A minibinder against a Cercospora F-box protein

The surface that the binder covered on this Cercospora F-box domain-containing protein was made largely of loops and strands, with a short stretch of helix, and mixed nonpolar side chains with charged ones. The binder, 75 residues long, met it mainly through its second and third helices. All structures and effects described here were predicted by a model, and real binding may differ.

Target sequence: MTNKGSGNAATGASSAQDALSLHDLDQQKPPLLRLPRELRDQILGYLFAHSPPRPILGCRLPVTMHTCQQLREETAQLYYPKKTWICLSHDLDRLATAFDPQHKQYLYAVSYAFYMFKVATPQDAILQADHLDKRHGLEKGTIWVRCLKQNGGMRSYNALGTAVD

Starting binder: MEEVERRIRREFQEIVRLAARDVDKAEEALQRLAQRELALARAAGLEAEVKRLMERVYRENYRELERNVDKGLAQ

Co-folded model of the target and the binder:
């Protein structure tokens, strides 16, 4: 809620009303928005730096996502890249409807978890990761698909062929 | 098919509970369950039926699995 009443406030005809117009509009901003962008980024970056991996759907979002459109977008730019996200395989139908499509560009690493079928080899995992990146409109290499190793344990692959245990 | 369903439902429930404590082990267990049951189903000529069963069991338990994964990852 911003009110740029420089001209309109001047028509109010009182000095108190004139004094309230520009200064009070600035003071009505959320306190975090009164800081320069670089300081907001440092504060938000610190808050998100040690967050554990989370399911991409169904987890609670930071309160700054619900404050205003500017903070929502600034928060998303810092929040999503700081984590490896988990997407359960059955969530495909929900991702299109429950996740903000404007924020998909900020997802840098998503582990596609609990996928039961069709991943027998590292090459299958790479191809599935590529398919999932394309299906969800994500940058190539964002989705990681896991595959069982012969001796136990799991290895993750992305569409670029990168492998991580 | 009734014994296969009982076994799959029991083991899937164990996996869902494990996810609250160790997400990586739960996912490994799920993939091993799927590989084993599909191999048995292929040998018996029942692969399509067992695939549908496993998909159904997953759908019935998916919300609890999601909650437990979140809990396990928060540790």
């Amino acid at each position: 809620m911003t009110n740029k009443g420089s001209g309109n406030a001047a028509t109010g005809a009182s000095s108190a009303q004139d004094a309230l117009s520009l200064h009070d509009l600035d003071q009505q901003k959320p306190p975090l928005l009164r800081l320069p962008r670089e300081l907001r980024d440092q504060i938000l970056g610190y808050l998100f730096a040690h967050s554990p991996p989370r399911p991409i759907l169904g987890c609670r979002l930071p309160v700054t996502m619900h404050t205003c459109q500017q903070l929502r977008e600034e928060t998303a730019q810092l929040y999503y890249p700081k984590k490896t996200w988990i997407c359960l395989s059955h969530d495909l139908d929900r991702l299109a409807t429950a996740f903000d499509p404007q924020h998909k560009q900020y997802l840098y690493a998503v582990s596609y978890a609990f996928y039961m079928f069709k991943v027998a080899t590292p090459q299958d995992a790479i191809l599935q990761a590529d398919h999932l990146d394309k299906r969800h409109g994500l940058e190539k290499g964002t989705i990681w698909v896991r595959c069982l190793k012969q001796n136990g344990g799991m290895r993750s692959y992305n569409a670029l062929g990168t492998a991580v245990d | 098919m009734e014994e296969v369903e009982r076994r799959i439902r029991r083991e899937f429930q164990e996996i869902v509970r494990l996810a609250a404590r160790d997400v990586d082990k739960a996912e490994e267990a799920l993939q091993r369950l799927a590989q084993r049951e599909l191999a048995l189903a292929r040998a018996a000529g029942l692969e399509a039926e067992v695939k549908r069963l496993m998909e159904r069991v997953y759908r019935e338990n998916y919300r609890e699995l999601e909650r437990n994964v979140d809990k396990g990852l928060a540790q």

Each step was compared with the running best, initially the starting binder. Substitutions always refer to the binder.

In the first step, E55M likely left complex formation unaffected. Glutamate and methionine both lay against the target's F117 from the third helix, suggesting that the charge mattered little there.

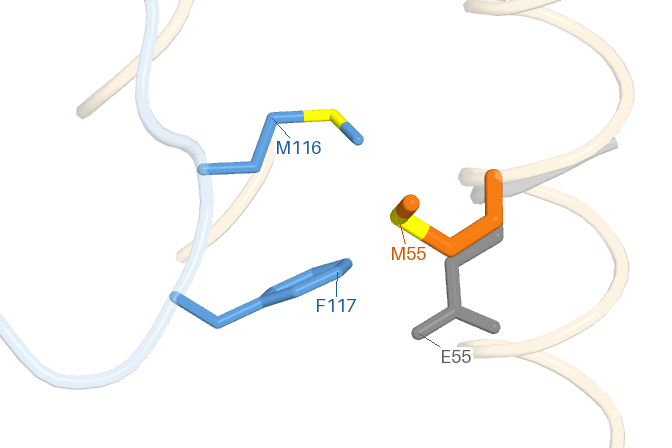
E55M beside target M116 and F117, with the old side chain gray, the new one orange and target residues blue. Each close-up shows one of several predicted models, with close polar atoms joined by dashes; only those that persist from model to model count as bonds in the text.

With E27Y, predicted binding became far worse. In the second helix, glutamate had formed a salt bridge with the target's R146, hydrogen-bonded to its F114 backbone and touched A113, F114 and M154. Tyrosine gave no reliable model of the complex, perhaps because a bulky, neutral ring could not reproduce that polar arrangement.

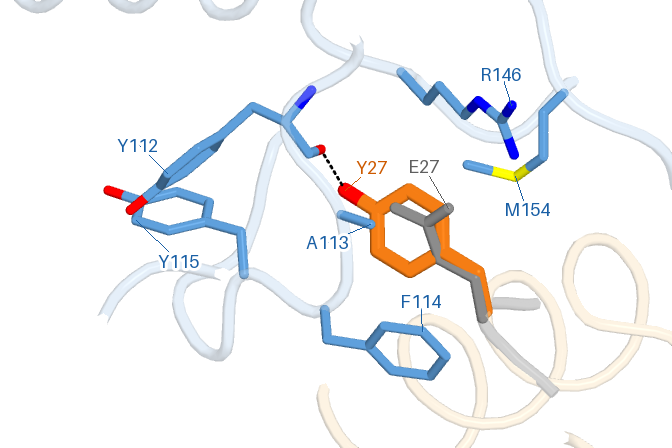
E27Y with target F114, R146 and M154.

After E55D, the complex was expected to hold as before. The shorter aspartate only grazed the target's M116 and F117, so close packing at this position seemed dispensable.

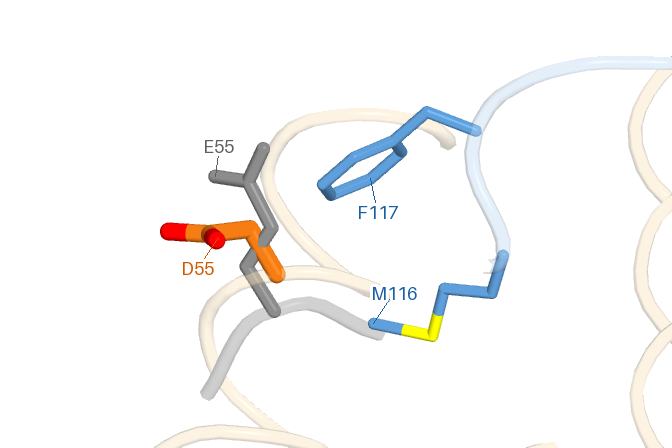
E55D with target M116 and F117.

E27D likely favored complex formation and was carried forward. Aspartate kept the salt bridge to the target's R146 and the hydrogen bond to its F114 backbone, while binder E28 gained contact with target G153. Holding the same charge on a shorter side chain may have let the helix sit more snugly.

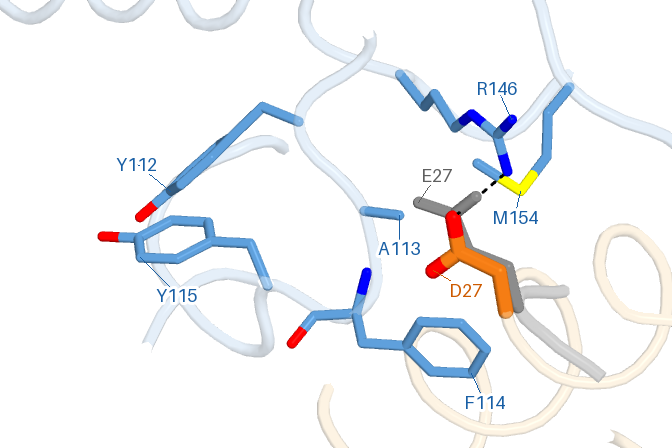
E27D with target A113, F114 and R146.

When it came to D70Y, predicted binding stayed where it was. Near the end of the third helix, the ring rested on the target's P55 just as aspartate had. The substitution was not retained at this step.

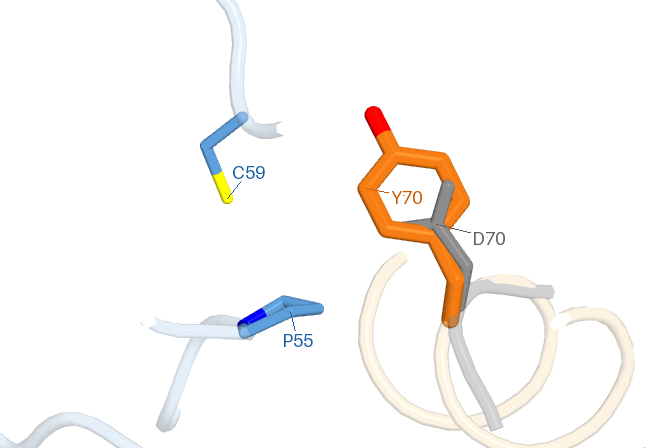
D70Y with target P55 and C59.

Following Y58N, the modelled complex remained about as stable. Tyrosine, in the third helix, had hydrogen-bonded to the target's S89 and F114 backbone and lain against F114 and M116. Asparagine kept only the M116 contact, so the other interactions apparently counted for little or were offset.

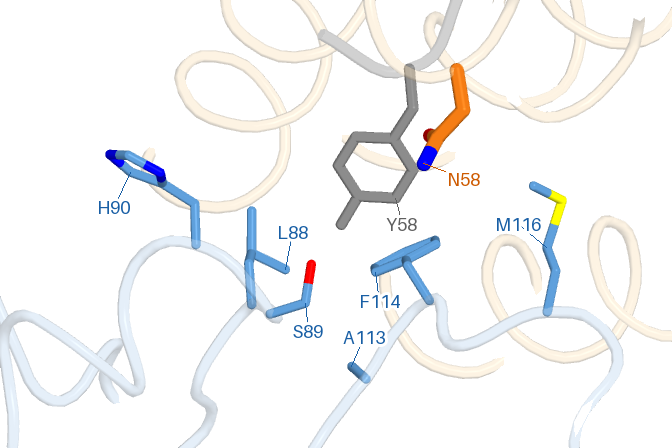
Y58N with target S89, F114 and M116.

D27M likely disfavored complex formation, and strongly. Methionine could offer neither aspartate's charge to the target's R146 nor its hydrogen bond to the F114 backbone, and no dependable arrangement emerged. Since a flexible neutral chain fared like the ring, the acid itself appeared important.

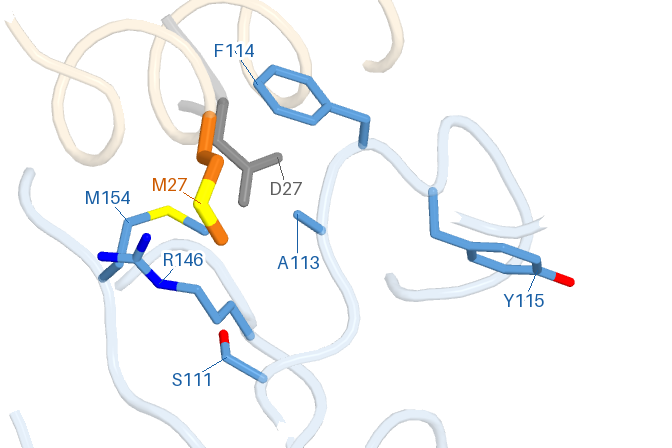
D27M with target F114, R146 and M154.

With Q35N, predicted binding was essentially unchanged. Glutamine, in the second helix, had only brushed the target's L148, and asparagine stayed similarly peripheral beside K118 and L148.

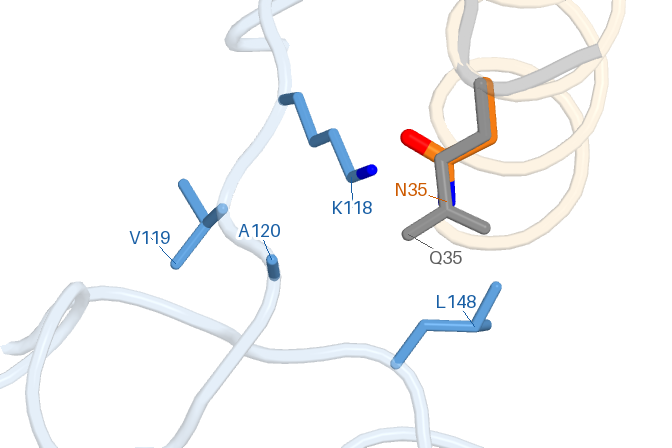
Q35N with target K118 and L148.

After A34G, the complex was expected to persist as before. Removing this methyl group from the second helix nearly abolished a contact with the target's M116, evidently at little cost.

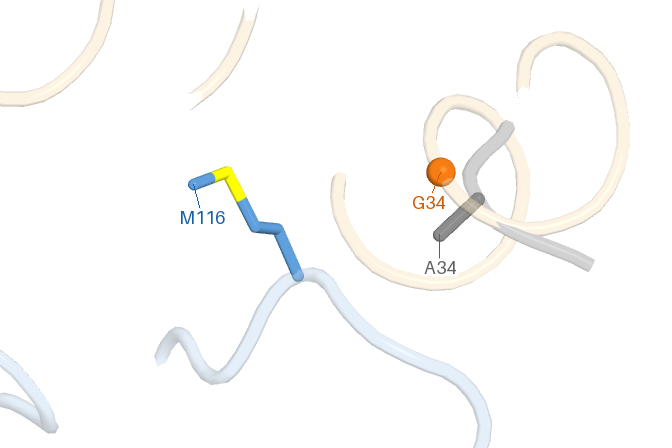
A34G with target M116.

A34V and D70Y together likely favored complex formation, and both entered the running best. Valine set a larger nonpolar group against the target's M116, tyrosine lay on its P55, and binder Q31 gained contact with target Y115. Because D70Y alone had been neutral, the gain plausibly came from valine or from the pairing, but valine was never tried alone.

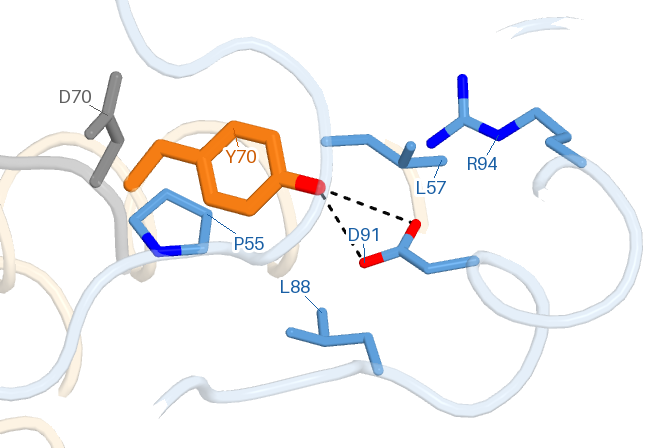
D70Y with target P55, L57, L88, D91 and R94.

As for L30H, predicted binding improved, and the histidine was kept. Leucine, in the second helix, had touched the target's F114 and M116; histidine reached Y115 as well. Binder Q31 gained a hydrogen bond to Y115, and binder Q35 gained one to the target's F117 backbone and a contact with V119. The flat, polar ring may have settled the helix along this loop, outweighing contacts lost elsewhere.

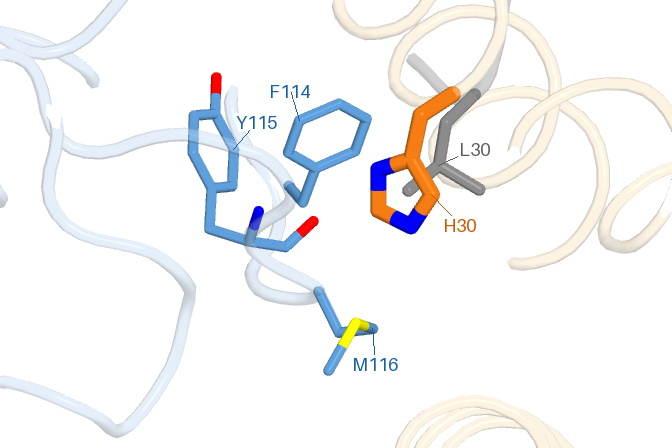
L30H with target F114, Y115 and M116.

Following Q31Y, the modelled complex was about as strong as before. The ring gave up glutamine's hydrogen bonds to the target's Y115, but bonded to its V119 backbone and added C147 to the packing against Y115, L148 and M154. The exchange seemed roughly even.

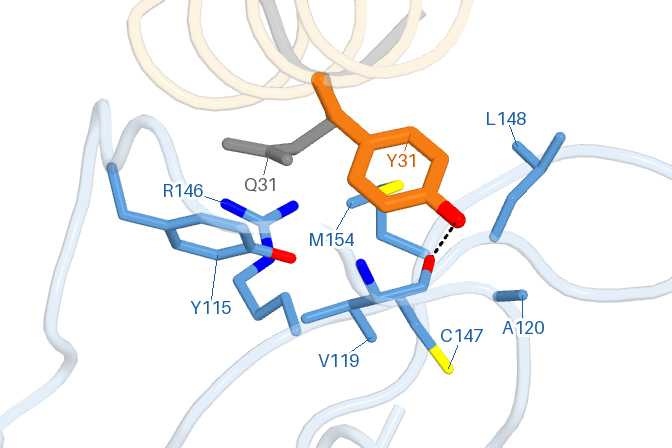
Q31Y with target Y115, V119, C147, L148 and M154.

L65I likely left complex formation unaffected. Both isomers rested on the target's F114 from the third helix, suggesting that nonpolar bulk mattered more than the position of the branch.

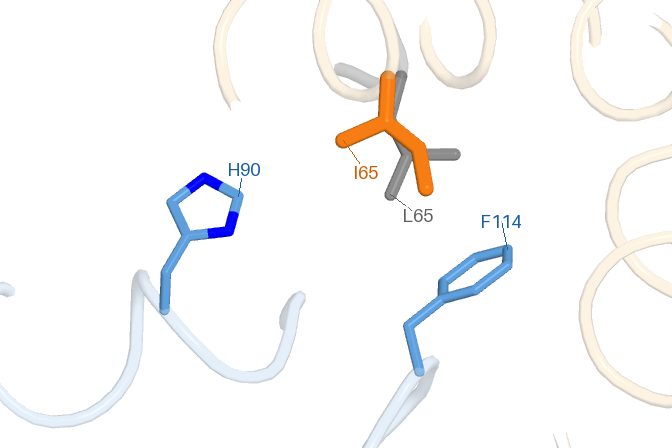
L65I with target H90 and F114.

When V23I and Q35E were combined, predicted binding became far worse. Isoleucine, like valine, scarcely reached the target's F114. Glutamine 35, however, had by now been hydrogen-bonded to the backbone of target F117 and V119, whereas glutamate lost these bonds and merely skimmed L148. A carboxylate cannot donate hydrogen bonds as an amide does, which could explain the decline, although neither substitution was tested separately.

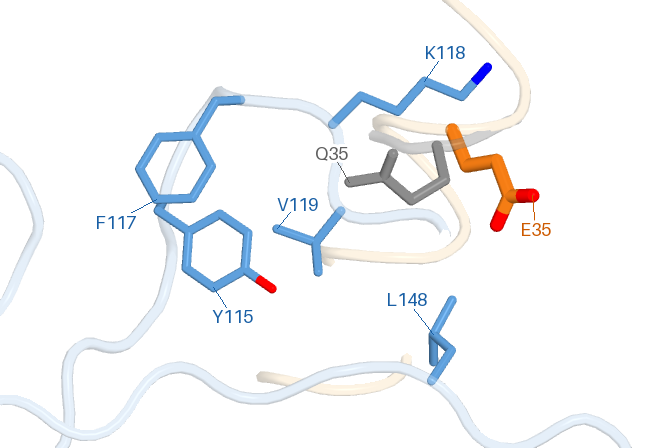
Q35E with target F117, K118, V119 and L148.

Owing to Q31H and Y62P, the complex was predicted to weaken. Histidine kept glutamine's packing and its bond to the target's Y115 side chain, but not the bond to the backbone. Proline lost tyrosine's hydrogen bonds to target D91 and R94 and touched H90 instead. Proline also tends to distort helices, making it a plausible cause, but the two effects were not separated.

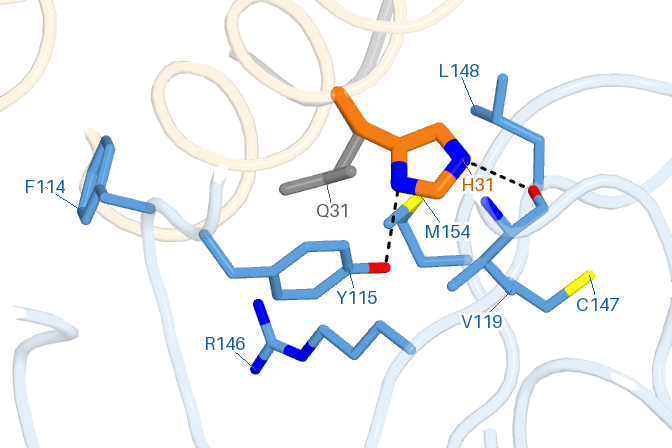
Q31H with target Y115, L148 and M154.

K51Y likely disfavored complex formation. Lysine, in the third helix, had hardly met the target's M116, and tyrosine packed against it. Yet binder Q31 lost a hydrogen bond to target Y115, and binder Q35 lost its bond to the F117 backbone and its packing on V119. The added bulk may have nudged the loop away from the second helix.

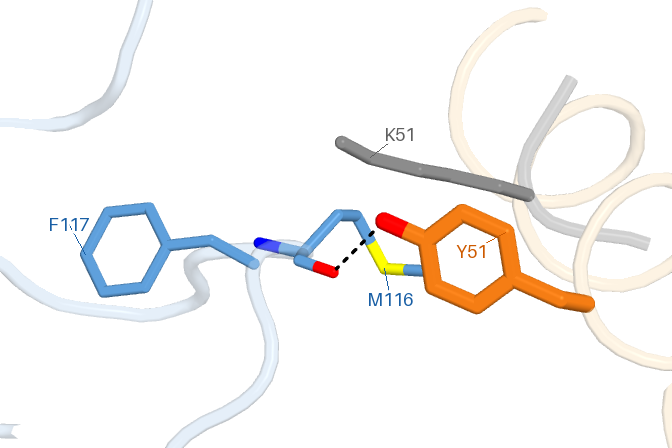
K51Y with target M116 and F117.

With E28Y, predicted binding held steady. Tyrosine surrendered glutamate's hydrogen bond to the target's G153 backbone but added L148 to its contacts with G153 and M154, perhaps enough to compensate.

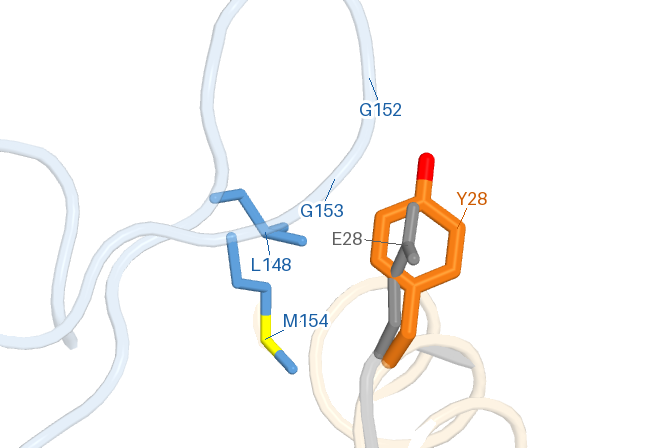
E28Y with target L148, G153 and M154.

After H30W and Y62W, the complex was expected to remain much as it was. Tryptophan 30 kept histidine's contacts with the target's F114 and M116 and hydrogen-bonded to its Y115 backbone. Tryptophan 62 lost tyrosine's bonds to target D91 and R94 and leaned on H90. Those bonds thus seemed replaceable, though opposing effects of the two substitutions could have cancelled.

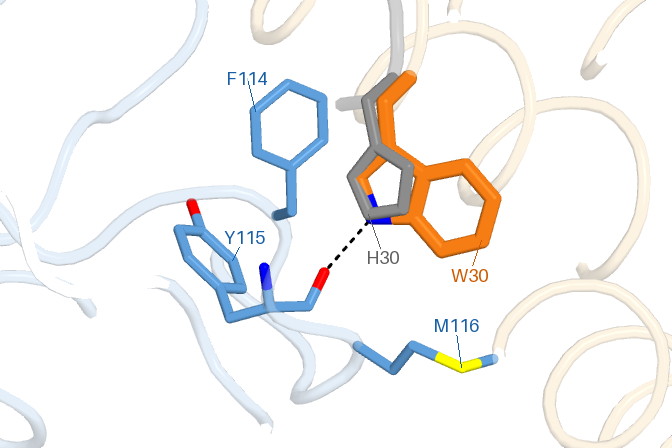
H30W with target F114, Y115 and M116.

The best design overall was the one reached with L30H, which also carried E27D, A34V and D70Y. Its modelled interface was confident, and its predicted binding was far better than that of the starting binder.

Final binder: MEEVERRIRREFQEIVRLAARDVDKADEAHQRLVQRELALARAAGLEAEVKRLMERVYRENYRELERNVYKGLAQ

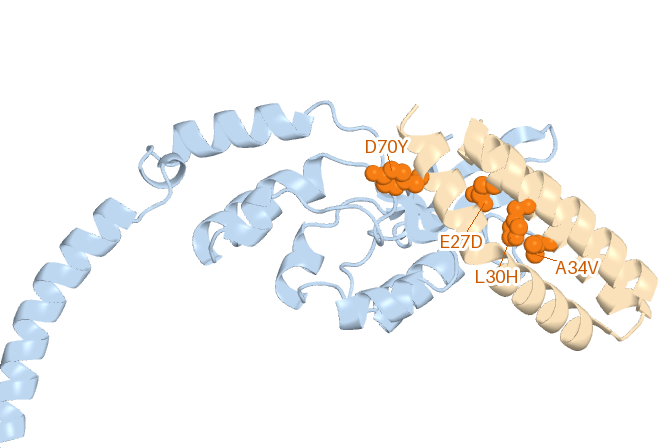
The whole final complex, with the target pale blue, the binder pale orange and side chains that differ from the start as orange spheres.

The predictions favored a binder whose second helix followed the target's loop from F114 to V119. Binder position 27 was the clearest requirement: an acid, preferably aspartate, able to engage both target R146 and the F114 backbone. Position 30 did better with histidine than with leucine against target F114, Y115 and M116, and valine at 34, facing M116, was favored in company with tyrosine at 70. Glutamines at 31 and 35 supplied hydrogen bonds along the loop, although tyrosine also served at 31. Positions 28, 55 and 58 were tolerant, and either leucine or isoleucine suited 65.

The predictions argued most strongly against large neutral residues at 27, and also against tyrosine at 51, where an added contact came with losses along the loop. Glutamate at 35 and proline at 62 also looked best avoided, though each was seen only alongside another substitution.